# Reshaping a nanobody against an NAD(P)-binding domain protein

The starting design was a 122-residue nanobody modelled against an NAD(P)-binding domain-containing protein from Actinomycetes. All structures and binding effects described here were computed, not measured, however plausible they seem.

Target sequence: MLADQGETLTLFARDTSRIHAVPEGAAVIQGDVNDRVTLAQAVRGQDVVYANLAGDIDRQAQAVVETMQAEGVQRLIFVTALGIYREVPGAFGRWNRDTIGEATLDTYAAASDTVEASTLDYTVLRPAWLSDADEINYQTTRRDEPFRGTTVSRRSVAALVADLVANPDTHIRENLGVNKPSTDGDRPVW

Starting nanobody: QVQLVESGGGSVQAGGSLRLSCAASGSIFSINDMGWYRQAPGKQRELVAAITYEGRTDYADFVKGRFTISRDNAKNTVYLQMNSLKPEDTAVYYCKATLYFGGNDDSAINYWGQGTQVTVSS

Numbering runs sequentially along each chain and follows no antibody scheme. CDR3 made most of the initial contacts. Its L99, F101 and I109 gathered around target W129, with F101 also reaching target A81, I100, T104 and Y108, while its Y100 formed a backbone-to-backbone hydrogen bond with target L130. In CDR2, Y53 lay against target W190, and T52 and E54 against target D132. In CDR1, D33 formed a salt bridge with target R14 and sat near the like charge of target D132.

Each mutant was built on, and compared with, the best design so far, called the current lead.

## G102S and G103L

With G102S and G103L in CDR3, the modelled interface improved. Serine 102 hydrogen-bonded to target Y108, where glycine had only brushed the surface. Position 103 gave up a backbone hydrogen bond to target N52, but its leucine settled against target V79 and L130. Covering these nonpolar strand residues plausibly helped, although neither substitution was tested alone. This mutant became the current lead.

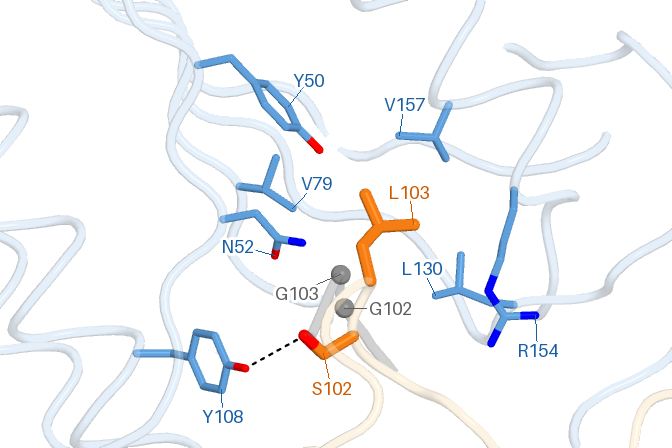
G103L and G102S near target V79, Y108 and L130, with old side chains gray, new ones orange and target residues blue. Only one of the repeated predictions is pictured each time, with dashes for its possible hydrogen bonds; a bond that most other predictions lack is treated as absent in the text.

## I28V, S102G, D106G and N110H

The combination of I28V, S102G, D106G and N110H was computed to be unfavorable. Returning binder position 102 to glycine removed the hydrogen bond to target Y108. Positions 28 and 106 lost only glancing contacts, and 110 had no lasting contact in either form. The missing bond and the flexibility of the added glycines were both possible causes.

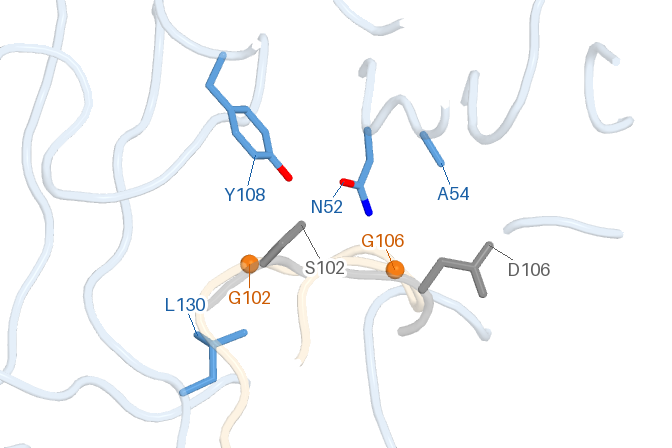
S102G and D106G with target N52, A54, Y108 and L130.

## E54M and I109S

E54M with I109S was predicted to destabilize the complex severely. No reliable binding arrangement emerged, so the new contacts could not be read. In the lead, binder E54 had hydrogen-bonded to the backbone of target D132 and A133, and I109 had rested on target T99 and W129. Methionine lacks glutamate's polar end, and serine offers little nonpolar surface, so either loss could have mattered.

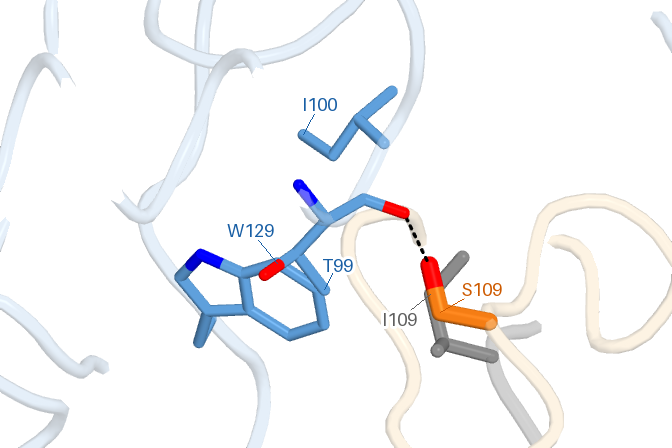
I109S beside target T99, I100 and W129.

## Y100E and L103D

The mutant carrying Y100E and L103D came out behind in the prediction. Both new CDR3 carboxylates formed salt bridges with target R18 and R154, and the nanobody shifted. However, position 100 no longer lay against target L130, and 103 left target V79. Salt bridges must repay the cost of stripping water from charged groups, and these apparently did not make up for the lost nonpolar contact.

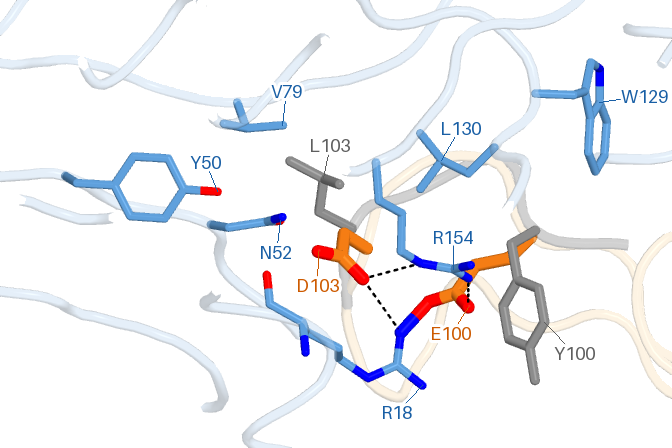
L103D and Y100E among target R18, V79, L130 and R154.

## R56K and I109Q

R56K and I109Q together were predicted to diminish binding sharply. In CDR2, R56 had made a salt bridge and a hydrogen bond to target D132, and lysine kept neither despite having the same charge. In CDR3, the polar Q109 still touched target T99 but lost W129. Two separate parts of the interface thus gave way, and their shares of the damage could not be separated.

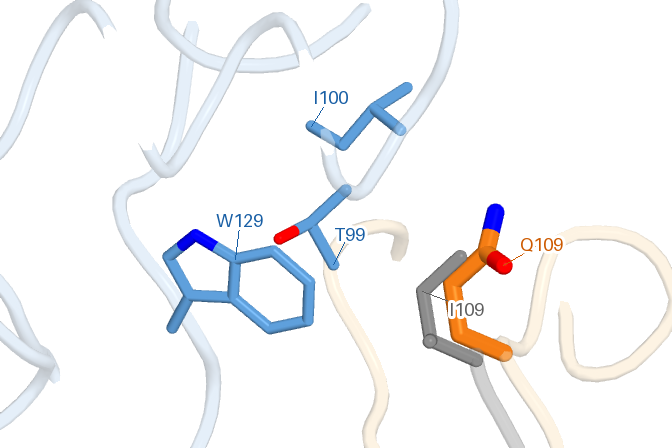
I109Q with target T99, I100 and W129.

## L103F and D105Y

The modelled interface deteriorated under L103F and D105Y. Binder F103 reached target P127, L130, R154 and V157 but left V79. Y105, replacing a loosely engaged aspartate, lay against target R14 and R154 and hydrogen-bonded to the latter. Meanwhile, binder E54 lost its bond to the backbone of target D132. The bulky rings may have gained local contact at the expense of fit elsewhere.

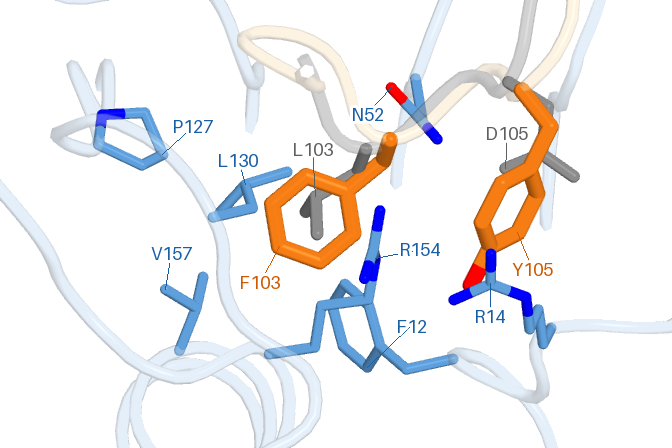
L103F and D105Y near target R14, P127, L130, R154 and V157.

## I28V and D33H

The CDR1 pair I28V and D33H was predicted to stabilize the complex. Histidine 33 hydrogen-bonded to target D132, replacing a likely repulsion between aspartates, while V28 lost a faint contact with target R187. The nanobody repositioned, so that its I31 left target W129, T151 and P188 and its F29 met target W95, R187 and P188. Relief of the charge conflict was an attractive explanation, though not an isolated one. Both substitutions entered the current lead.

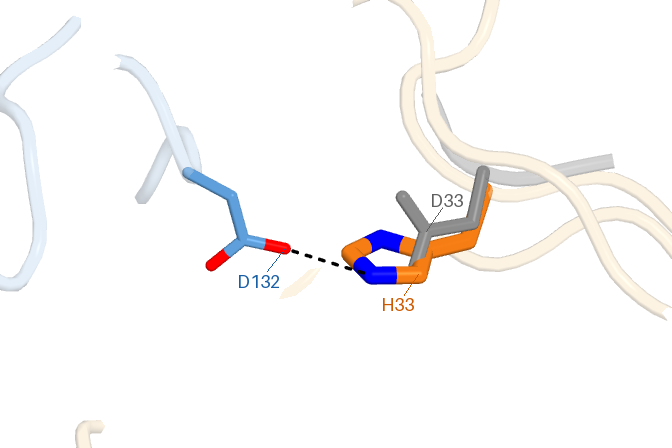
D33H beside target D132.

## Y53R and N104S

Y53R combined with N104S came out behind in the prediction. Binder R53 stayed against target W190, as tyrosine had. S104 traded contact with target A54 for hydrogen bonds to target N52 and L53. As the nanobody shifted, its S102 lost the bond to target Y108 and its D105 a salt bridge with target R154. With gains and losses so mixed, the contacts gave no clear cause.

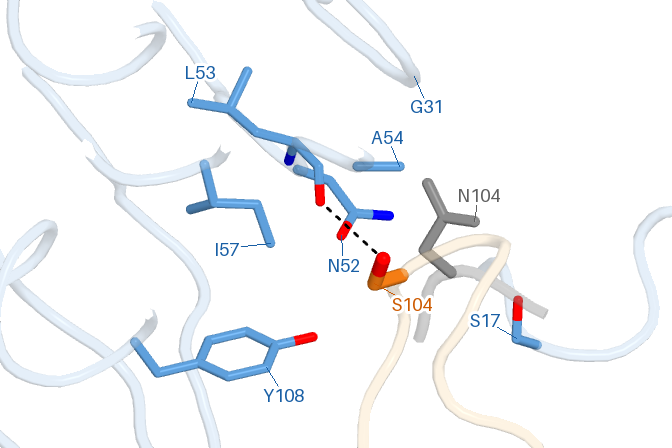
N104S near target N52, L53, A54 and Y108.

## S30T, D105E, S107A and I109V

Taken together, S30T, D105E, S107A and I109V were predicted to boost binding. Binder T30 retained a backbone hydrogen bond to target W190, and V109 preserved the nonpolar contact with target T99 and W129. The longer E105 formed a salt bridge with target R18 in place of R154. A107 gave up serine's bond to target Y108, while binder S102 switched from Y108 to the backbone of target T80, and N104 engaged target N52. The loop may have seated better overall, and all four substitutions were carried into the current lead.

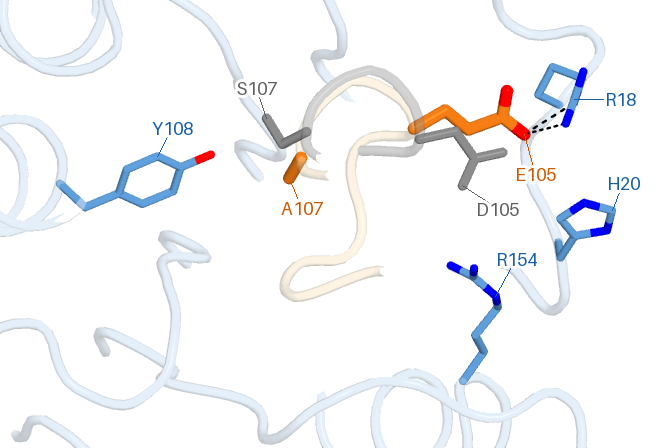
D105E and S107A with target R18, Y108 and R154.

## N32I and A107V

N32I with A107V was computed to be strongly unfavorable. Binder position 32 lost its contact with target W190, while V107 pressed against target A54, which alanine had only grazed. The nanobody moved, and its F29 came away from target W95, R187 and P188. The added hydrophobic bulk seemed to unseat CDR1.

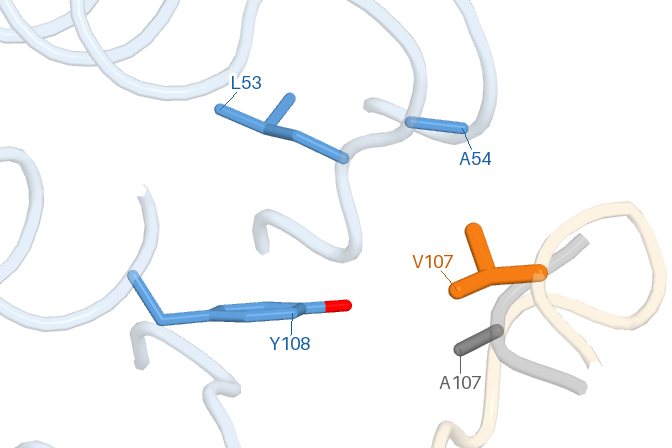
A107V next to target L53, A54 and Y108.

## L99Y and Y100T

The modelled interface deteriorated greatly with L99Y and Y100T. Leucine 99 had touched target W95, W129 and W190, whereas tyrosine missed W95, as did binder F29. T100 kept the backbone bond to target L130 and added a hydrogen bond to target R154. Since the losses centered on target W95, a poor fit at binder position 99 was the likelier cause.

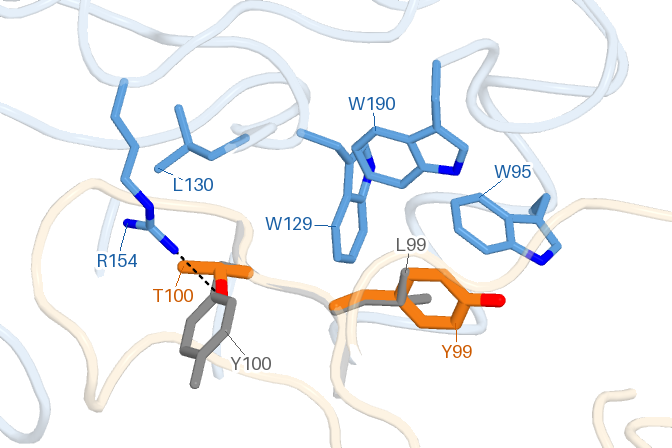
Y100T and L99Y among target W95, W129, L130, R154 and W190.

## R56F, S102P, N104G and D106G

R56F, S102P, N104G and D106G were jointly predicted to destabilize the complex by a wide margin, and no dependable placement of the nanobody was found. In the lead, its S102 had bonded to the backbone of target T80 and its N104 had fitted against target N52, L53 and A54, while R56 and D106 were peripheral. Proline restricts a backbone and glycine loosens it, so CDR3 may have lost its shape.

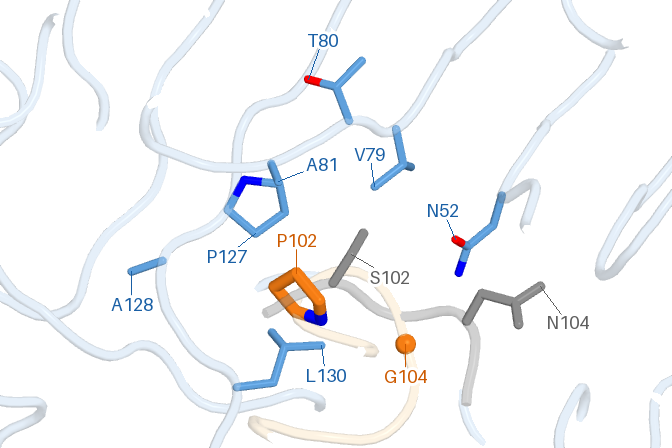
S102P and N104G with target N52, V79, T80 and A81.

## Y100N and E105Q

The pair Y100N and E105Q was predicted to diminish binding. Binder N100 kept tyrosine's contacts with target L130 and R154, including the backbone bond. Q105, similar to glutamate in size but uncharged, lost the salt bridge to target R18 and only skimmed target D15. Binder S102 also lost its bond to target T80. The result suggested a role for the charge at 105, though the smaller residue at 100 may have contributed.

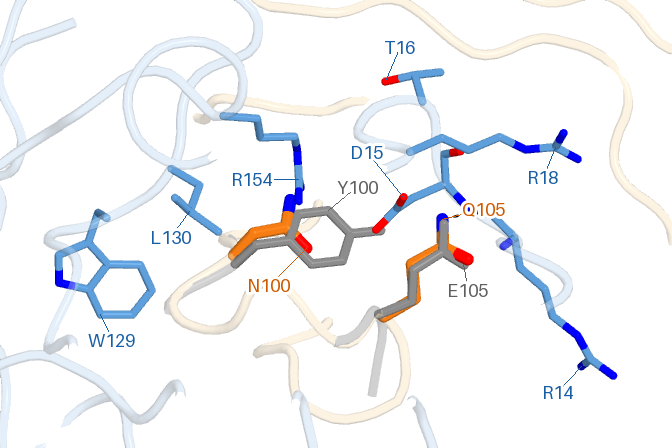
Y100N and E105Q near target D15, R18, L130 and R154.

## R56E and L103R

With R56E and L103R, the mutant fell far behind in the prediction. Binder R103 hydrogen-bonded to target Y50 and the backbone of target R154, but abandoned target V79 and L130. E56 lost arginine's light contact with target D132 and D134. Each substitution put a charge near like charges on the target, and 103 also gave up its nonpolar seat, all of which probably hurt.

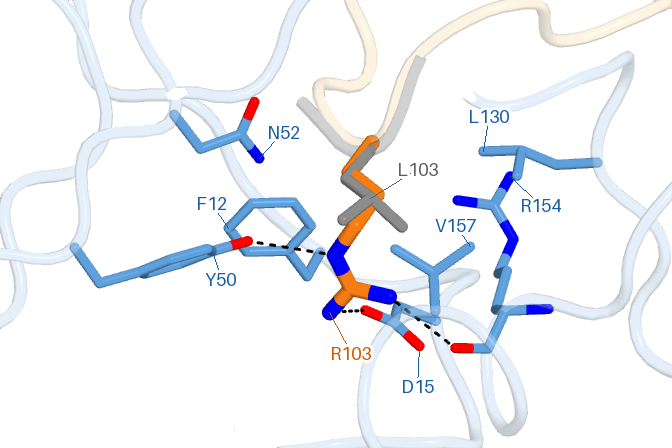
L103R among target Y50, L130, R154 and V157.

## L99F and V109T

L99F and V109T proved unfavorable in the computation. Like tyrosine before it, binder F99 kept target W129 and W190 but missed W95. T109 gained a hydrogen bond to the backbone of target T99 and lost W129. Threonine is nearly valine's shape, so this suggested that contact with W129 depended on nonpolar character at 109.

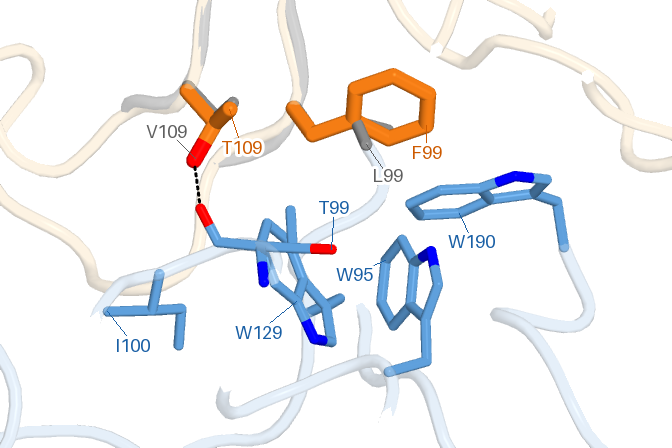
L99F and V109T with target W95, T99, W129 and W190.

## H33Q and L99N

H33Q alongside L99N was predicted to destabilize the complex. Binder Q33 did not maintain histidine's hydrogen bond to target D132, and N99 remained near target W129 and W190 but lost W95. A small polar residue therefore missed the same tryptophan as the aromatics had, suggesting that leucine's shape and hydrophobicity both mattered.

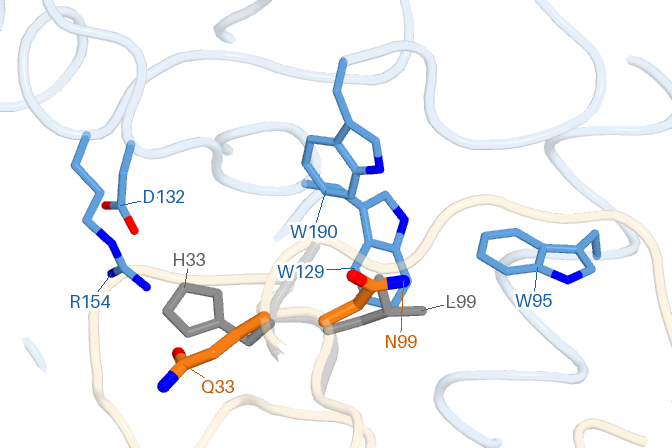
L99N and H33Q near target W95, W129, D132 and W190.

## T52N and E54N

After T52N and E54N in CDR2, the modelled interface deteriorated. Binder N52 gained a hydrogen bond to target D132, which threonine had merely brushed. The shorter N54, however, lost glutamate's close fit and hydrogen bonds to the backbone of target D132 and A133. Those contacts seemed to be worth more than relief from the neighboring like charge.

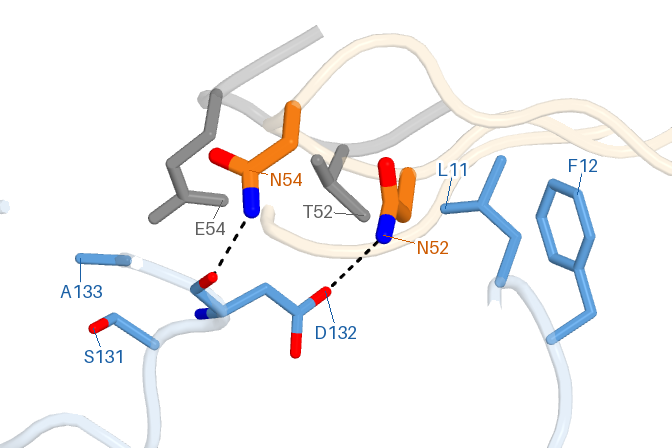
E54N and T52N beside target S131, D132 and A133.

## F29V, Y53H, N104Q and D106P

The set F29V, Y53H, N104Q and D106P was predicted to diminish binding greatly. Binder V29 only grazed target W95 and R187 and lost P188, while H53 stayed on target W190. Q104 exchanged its bonds to target N52 for bonds to target L53 and Y108, and P106 met target A54. Binder E105 lost its salt bridge with target R18. Weakened contacts in both CDR1 and CDR3 probably added up.

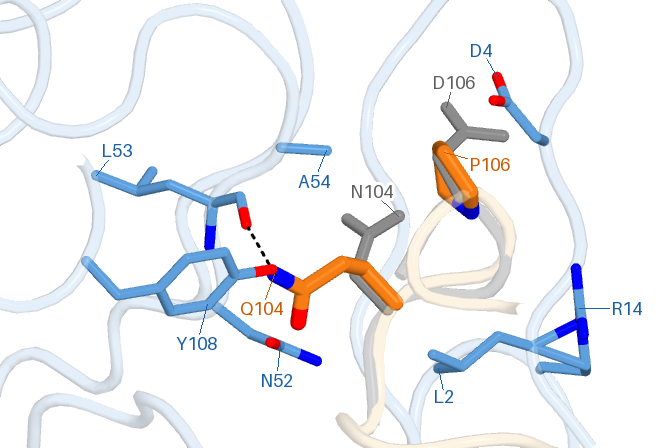
N104Q and D106P with target N52, L53, A54 and Y108.

## The resulting design and what the predictions favor

The best design was the lead obtained with S30T, D105E, S107A and I109V, which also carried I28V, D33H, G102S and G103L. It came out far ahead of the start in the prediction, with a confidently modelled interface.

Final nanobody: QVQLVESGGGSVQAGGSLRLSCAASGSVFTINHMGWYRQAPGKQRELVAAITYEGRTDYADFVKGRFTISRDNAKNTVYLQMNSLKPEDTAVYYCKATLYFSLNEDAAVNYWGQGTQVTVSS

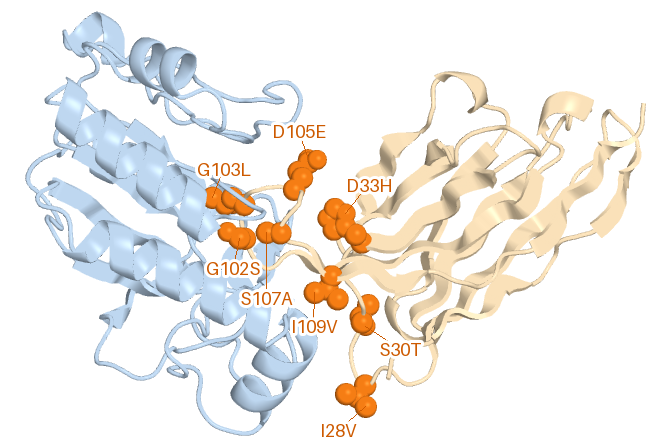
The whole final complex, with the target pale blue, the binder pale orange and side chains that differ from the start as orange spheres.

Because substitutions came in groups, preferences at single positions remain inferences. The predictions favor a nonpolar core in CDR3: leucine at binder position 99 among target W95, W129 and W190, leucine at 103 against target V79, L130 and V157, and valine or isoleucine at 109 on target T99 and W129. Aromatic residues surround this core, with binder F29 on target W95, R187 and P188, Y53 on target W190, and Y100 along target L130. Binder F101 on target I100, T104, Y108 and W129 also belongs here, though it was never varied.

Among polar contacts, the predictions favor binder H33 at target D132, E54 at the backbone of target D132 and A133, S102 at target T80, N104 at target N52, and E105 paired with target R18. They argue against aromatic or charged residues at binder position 103, aromatic or polar residues at 99, polar residues at 109, and added glycines or prolines in CDR3. Above all, they disfavor giving up a well-fitted nonpolar contact to gain a hydrogen bond or salt bridge.